Interviewer: The target is a DinB-like domain-containing protein from Chloroflexota: MNKAELGRELDETHRRFIDLVESIPESDYSLPSDNPAWTVGDILFHITLGPRALALEVWMTIYAAGLYNLLMRHFPSRFFNSVNAWFGSGRSARVNRQSLLKVYGEAHAVIKSRLKRTREEDLAKTAVYPLDYVSDLKGEVSIERLFRYVTGHFEEHERALRRDSLV

The starting design is a 66-residue minibinder: SKRERVEKMIRLLNRMYRAAKRGDADTVAAAFFEFAYLFGSTSIEDFDDFVERQGGNLDEYFRRLD

Backbone model:
Amino acid sequence: MNKAELGRELDETHRRFIDLVESIPESDYSLPSDNPAWTVGDILFHITLGPRALALEVWMTIYAAGLYNLLMRHFPSRFFNSVNAWFGSGRSARVNRQSLLKVYGEAHAVIKSRLKRTREEDLAKTAVYPLDYVSDLKGEVSIERLFRYVTGHFEEHERALRRDSLV
Amino acid sequence: SKRERVEKMIRLLNRMYRAAKRGDADTVAAAFFEFAYLFGSTSIEDFDDFVERQGGNLDEYFRRLD
Repeated sequence: MNKAELGRELDETHRRFIDLVESIPESDYSLPSDNPAWTVGDILFHITLGPRALALEVWMTIYAAGLYNLLMRHFPSRFFNSVNAWFGSGRSARVNRQSLLKVYGEAHAVIKSRLKRTREEDLAKTAVYPLDYVSDLKGEVSIERLFRYVTGHFEEHERALRRDSLV
Repeated sequence: SKRERVEKMIRLLNRMYRAAKRGDADTVAAAFFEFAYLFGSTSIEDFDDFVERQGGNLDEYFRRLD
């Protein structure tokens, strides 16, 4: 995908998140998800973290690739999973519809700004992700693929929300 | 201030670099968490501009500080 196509995909995923949050009554946020450690509300909040985390990963690949590869080589996926869990540790707000939409809207602006500041030729730049990483981001991962994983991350967690429905 | 945030972000990256080279996982994790928080909560246009003035890649900059 080029930058224009990536930008449209990011915008569509933002709309899909809005539709998802609006489709779920707040009374359902305490229900279990398909993930035994997380409620529906936990999944919705976790989705909001994706765009910011991926913006940072893109930034590291462009501007600090040597440091980023050093961190991933010497501190395997267990470390990155622990650090990713810390991304949300500063949050204090209650999970509700209004706060989810606000937080995702801000995160969307961050990843869109990162895309705007990324050159077309940078989309082919890669970082090496641990092969035992828990996401689809394994091995040699391009910046283009990092931007696309905003949608992939959303879709993975969207699927986990439907356990207690008639689906 | 904006300048103070940029300077702190650079110090955190340098701290990560040095800690990673000596294998200090706890320092790396703490510095990375703090950097990621500032990165996510701050407009980074001035930080990008600083990095571009360094040649667009901080790896050489960190190497010179060794």

Where do they meet?

Designer: Binder helices 1 and 2 cover a hydrophobic surface that includes target L56, W59, L67 and F75. Helix 3 faces target W59, Y63, R114 and R117, and helix 4 meets the backbone around target G66. None of these binders has been made or assayed, so all structures and outcomes are predictions. Each variant is compared with the template, the best design so far.

Interviewer: What about D to Y at position 48 and E to M at 52, in helix 3?

Designer: The pair is disfavored by the calculation. Binder D48 hydrogen-bonds to target W59 and forms salt bridges with R114 and R117, while binder E52 hydrogen-bonds to target Y63. The replacements keep none of these bonds, which probably explains the cost.

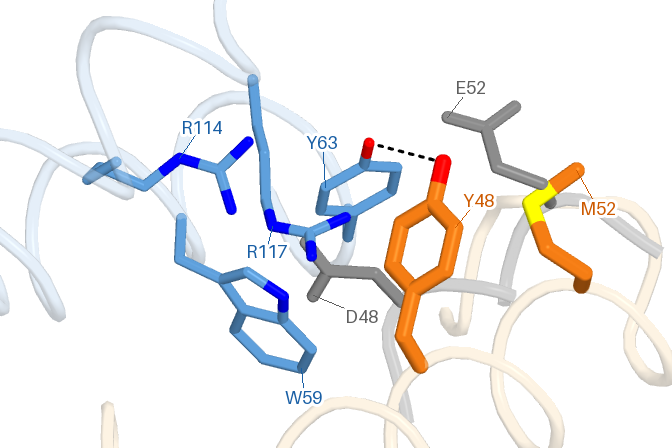
D to Y at 48 and E to M at 52, with old side chains gray, new ones orange, and target W59, Y63, R114 and R117 blue. Each close-up shows one of several predicted models, with close polar atoms joined by dashes; the discussion ignores those that don't recur across predictions.

Interviewer: And D to P at position 24, F to R at 33 and E to F at 45?

Designer: They are computed to be neutral, so the template stays. Binder R33 and F45 still rest against target W86 and R117 respectively, and the loop proline gives up only a glancing contact. Binder D49 loses its salt bridge without evident net cost.

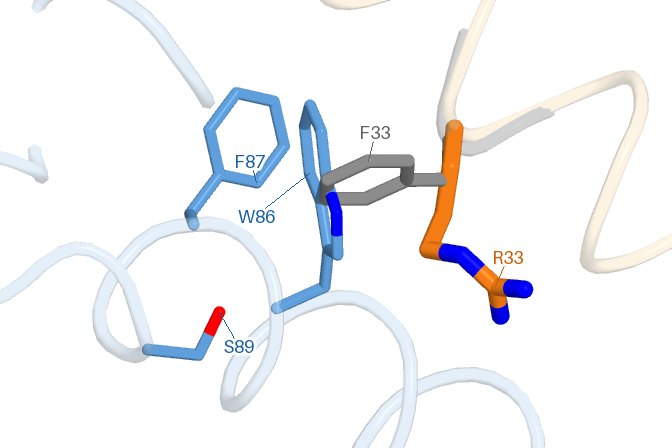
F to R at 33, with target W86, F87 and S89.

Interviewer: What does A to L at position 29 do?

Designer: Predicted binding is about unchanged, and the edit is not kept. Leucine reaches from helix 2 to target R78 and F79, where alanine has no stable contact, so extra contact need not bring a gain.

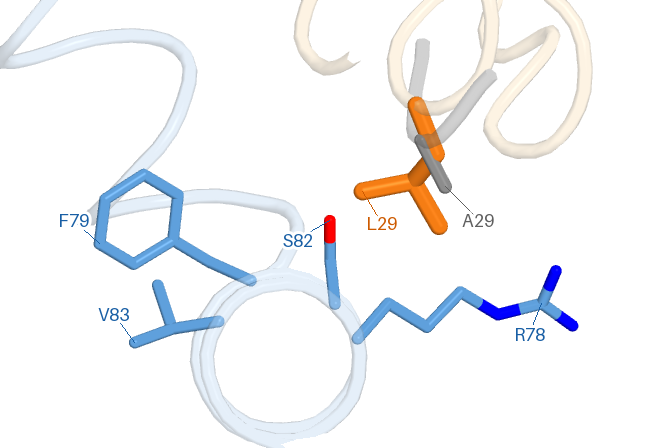
A to L at 29, with target R78, F79, S82 and V83.

Interviewer: How about N to L at position 14, Q to K at 54 and Y to R at 61?

Designer: This variant is favored by the calculation and becomes the template. None of these positions holds a target contact before or after. Elsewhere, binder L13 gains target M60 and binder Y17 gains target L70, suggesting an indirect effect that no single edit can claim.

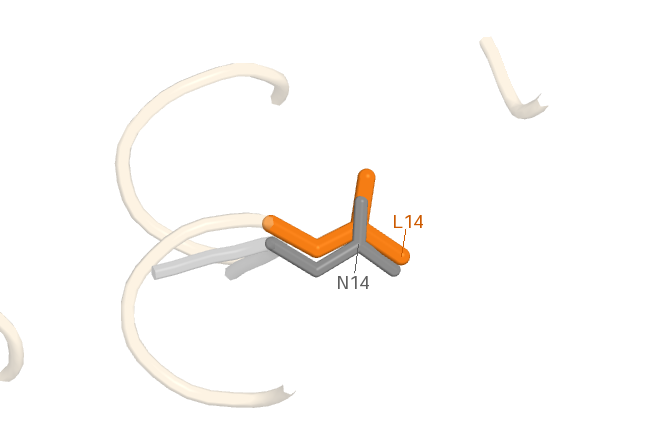
N to L at 14, with no target residue close enough to draw.

Interviewer: And A to V at position 29, D to A at 48 and E to Y at 52?

Designer: They are predicted to impair binding. Position 29 trades target F79 for S82. Binder A48 and Y52 still touch target W59 and Y63 respectively, but that apparently cannot replace the carboxylates' hydrogen bonds and salt bridges.

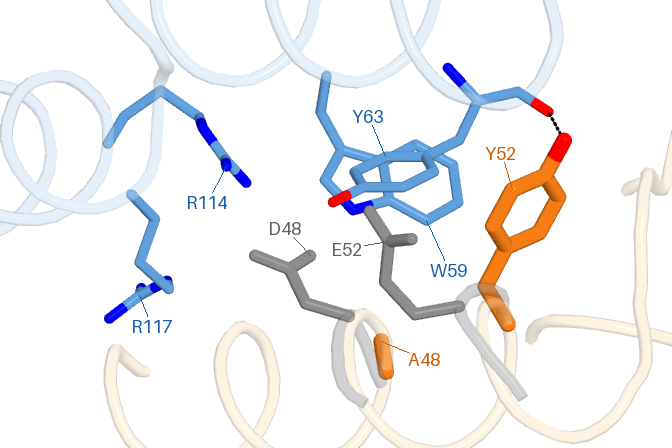
D to A at 48 and E to Y at 52, with target W59, Y63, R114 and R117.

Interviewer: What follows from Y to A at position 17 and E to K at 45?

Designer: The calculation strongly disfavors them. Alanine in helix 1 gives up most of the ring's contact with target L67 and L70, while lysine replaces a salt bridge to target R117 with a like charge. Either could contribute.

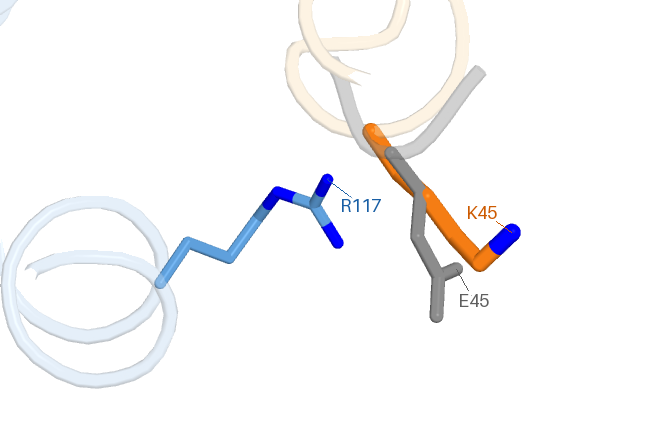
E to K at 45, with target R117.

Interviewer: And E to Q at position 45 with F to W at 62?

Designer: That is computed to be very unfavorable. Binder Q45 keeps the backbone hydrogen bond to target R117 but loses the salt bridge. In helix 4, W62 adds target A64, while binder L13 loses target M60 and L67, so the larger ring may disturb nearby packing.

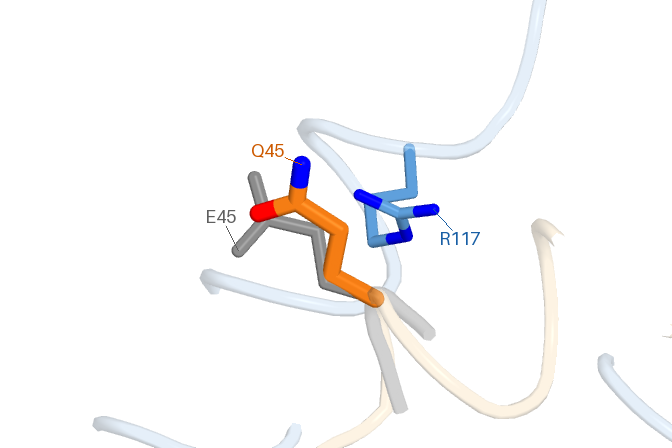
E to Q at 45, with target R117.

Interviewer: What about M to F at position 16, V to L at 28 and F to Y at 33?

Designer: They are predicted to impair binding greatly. The original residues touch target L71, F75 and F87 respectively. Each replacement is larger, so crowding is possible, but the binder cannot be placed reliably enough to tell.

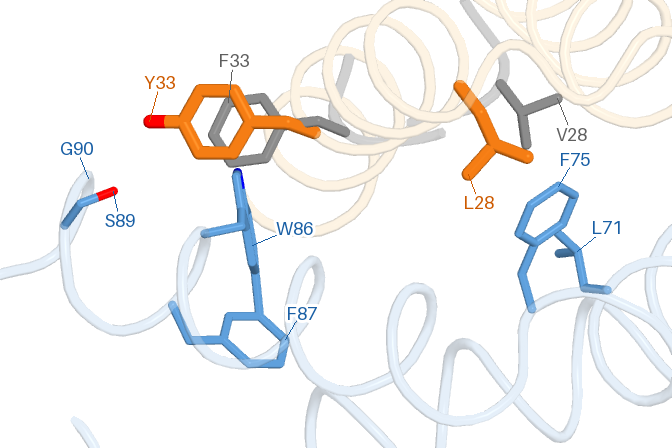
F to Y at 33 and V to L at 28, with target L71, F75, W86 and F87.

Interviewer: And A to L at position 20, F to I at 39 and D to Q at 48?

Designer: The set is strongly disfavored by the calculation, with no dependable model of the complex. In the template, A20 sits against target L70 and F39 against target A55, L56 and W59. The edits reshape both and remove the charge at 48, so the cause stays unresolved.

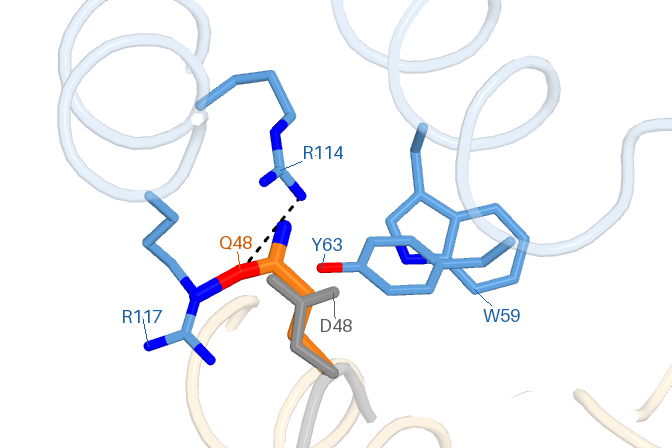
D to Q at 48, with target W59, Y63, R114 and R117.

Interviewer: How do D to W at position 48, D to Y at 49 and N to V at 57 fare?

Designer: They are computed to be highly unfavorable, and the binder's placement is uncertain. Its loop residue N57 only grazes target Y63, so losing the acids that face target R114 and R117 seems the likelier cause.

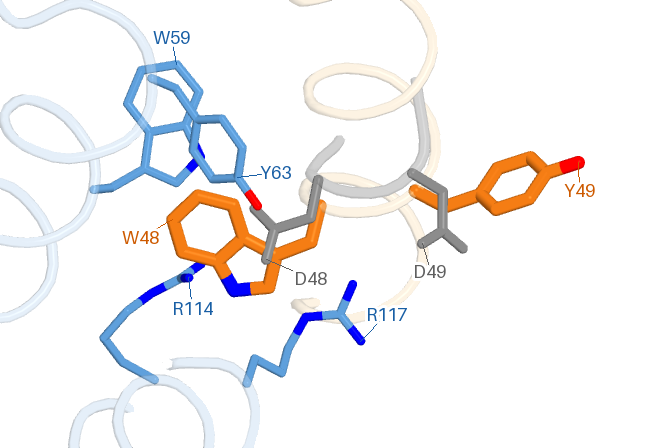
D to W at 48 and D to Y at 49, laid onto the template's pose, with target W59, Y63, R114 and R117.

Interviewer: And F to Y at position 39, D to A at 49 and E to F at 52?

Designer: The calculation disfavors them heavily. Binder Y39 gains hydrogen bonds with target R52 but leaves A55 and W59. The other edits remove a salt bridge to target R117 and a hydrogen bond to Y63. The new bonds apparently fail to compensate.

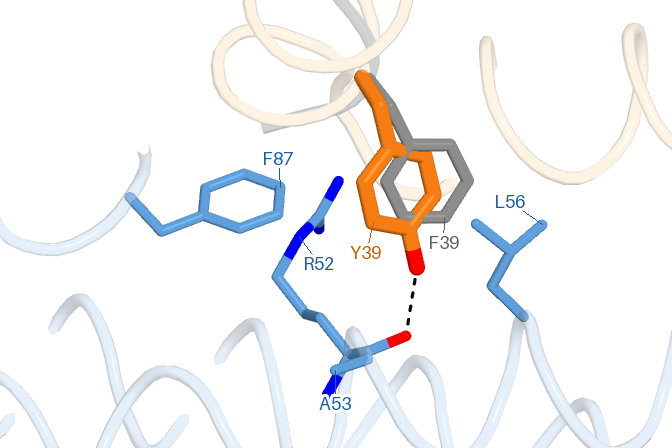
F to Y at 39, with the old binder laid onto the new pose beside target R52, A53, L56 and F87.

Interviewer: What does D to Y at position 48 do alone?

Designer: It is predicted to impair binding severely. Tyrosine lies against target W59 and R114, but the hydrogen bond and salt bridges are gone. This isolated edit suggests that the site prefers a compact carboxylate, able to accept the indole's hydrogen bond while pairing with the arginines.

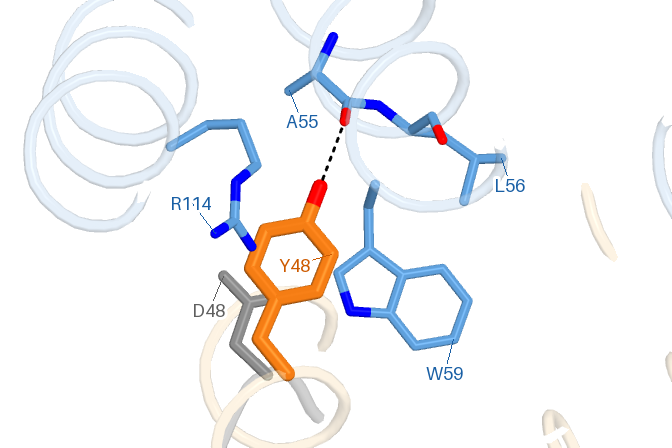
D to Y at 48, with the old binder laid onto the new pose beside target A55, L56, W59 and R114.

Interviewer: And D to N at position 48 with G to A at 56?

Designer: These are computed to be very unfavorable. Asparagine hydrogen-bonds to target W59 and R114 but forms no salt bridges, which points to charge. However, binder A56, which only brushes target Y63, may also restrict its loop.

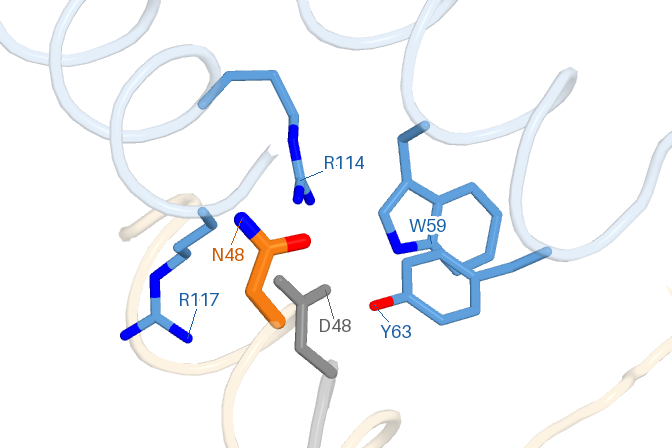
D to N at 48, with target W59, Y63, R114 and R117.

Interviewer: What about D to T at position 48 and D to S at 59?

Designer: The calculation disfavors the pair. Threonine retains the hydrogen bond to target W59 without the salt bridges. Serine bonds to the target backbone at A65 and G66 but, unlike aspartate, misses L67. Both losses may matter.

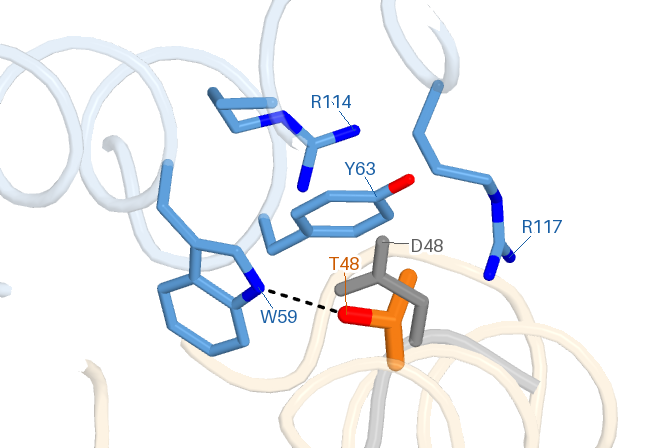
D to T at 48, with target W59, Y63, R114 and R117.

Interviewer: And S to D at position 43 with L to A at 65?

Designer: They are predicted to improve binding, and both enter the template. Neither position, in a loop and helix 4 respectively, steadily touches the target. Binder D26 gains a salt bridge to target R78 and binder Y37 meets target W86, though other contacts lapse. Any link to the edits seems indirect.

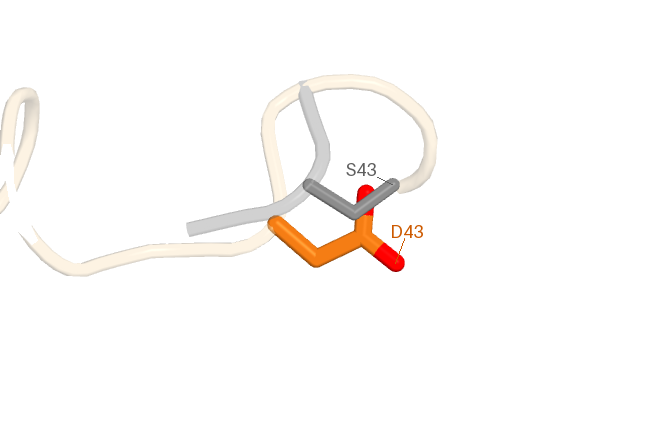
S to D at 43, with no target residue close enough to draw.

Interviewer: How about Y to K at position 17 and L to W at 58?

Designer: This variant is strongly disfavored by the calculation. Lysine only skims target L67 and L70, which tyrosine covers, so lost hydrophobic contact is plausible. Binder W58 still bonds to the backbone of target Y63, but the backbone-to-backbone pairing is gone.

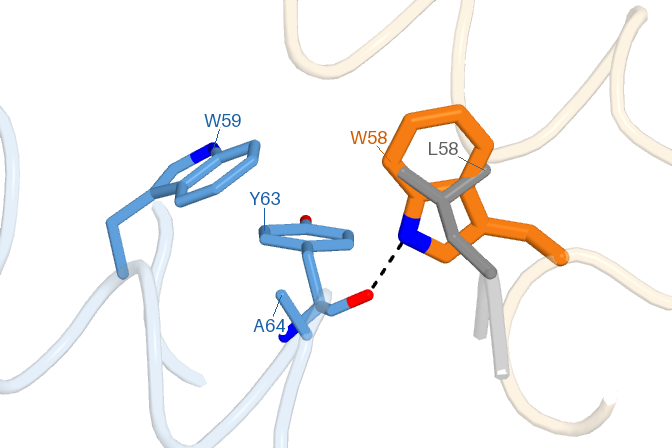
L to W at 58, with target W59, Y63 and A64.

Interviewer: And E to R at position 45 with E to K at 52?

Designer: The charge reversals are computed to be unfavorable. Binder R45 puts positive charge near target R117, and position 52 loses its hydrogen bond to target Y63 and salt bridge to R119. This basic patch probably repels the new side chains.

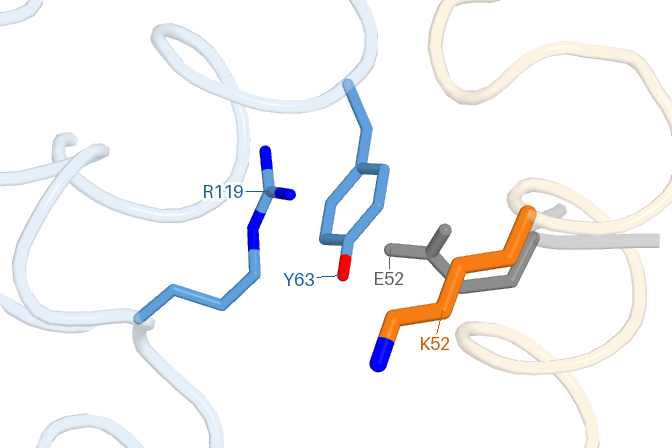
E to K at 52, with target Y63 and R119.

Interviewer: What does V to F at position 28 do?

Designer: It is predicted to impair binding. Valine touches target F75, and phenylalanine adds L71, R78 and F79. Yet binder F39 loses target A55, and binder D59 its bond to target L67. The ring may shift how the binder sits.

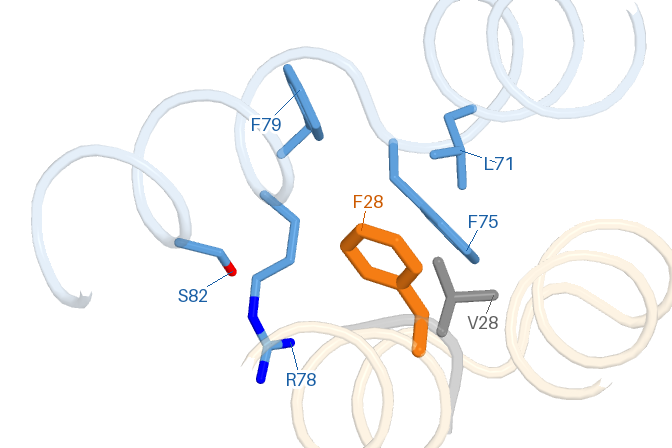
V to F at 28, with target L71, F75, R78 and F79.

Interviewer: And V to F at position 6?

Designer: That edit is computed to be favorable and joins the template. Neither side chain at this helix 1 position has a lasting target contact. Binder D59 gains a bond to the backbone of target A65 while other contacts disappear, so the interface offers no clear explanation.

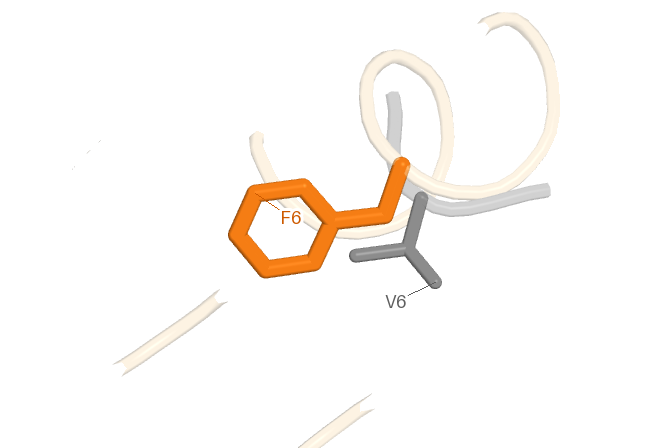
V to F at 6, with no target residue close enough to draw.

Interviewer: Which design is best overall?

Designer: This last template, strongly favored by the calculation over the start and with a confidently predicted interface: SKRERFEKMIRLLLRMYRAAKRGDADTVAAAFFEFAYLFGSTDIEDFDDFVERKGGNLDERFRRAD

It carries F6, L14, D43, K54, R61 and A65, none in steady contact with the target.

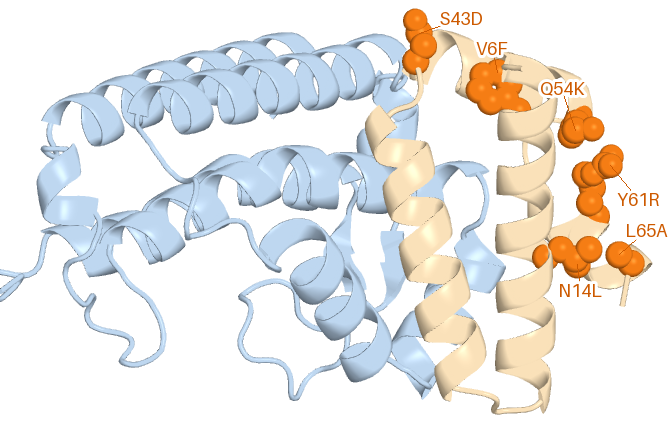
The final complex, with the target pale blue, the binder pale orange and side chains that differ from the start as orange spheres.

Interviewer: So what does this target want from a binder?

Designer: The predictions favor aspartate at binder position 48, facing target W59, R114 and R117. Every variant replacing it is disfavored, though only tyrosine appears alone. Acids at 45, 49 and 52 suit the same basic patch, on weaker evidence: one neutral variant carries F45 and lacks the D49 salt bridge.

The favored models cover target L56 and W59 with binder F35 and F39, with F32 alongside, and target L67 and L70 with binder L13, M16, Y17, A20 and F62. They also hydrogen-bond to the target backbone through the binder's L58 backbone and D59.

The predictions argue against removing the charge at 48 or placing phenylalanine at 28. More tentatively, they discourage positive charges at 45 and 52 and losing the ring at 17. They favor preserving this interface while varying positions away from it.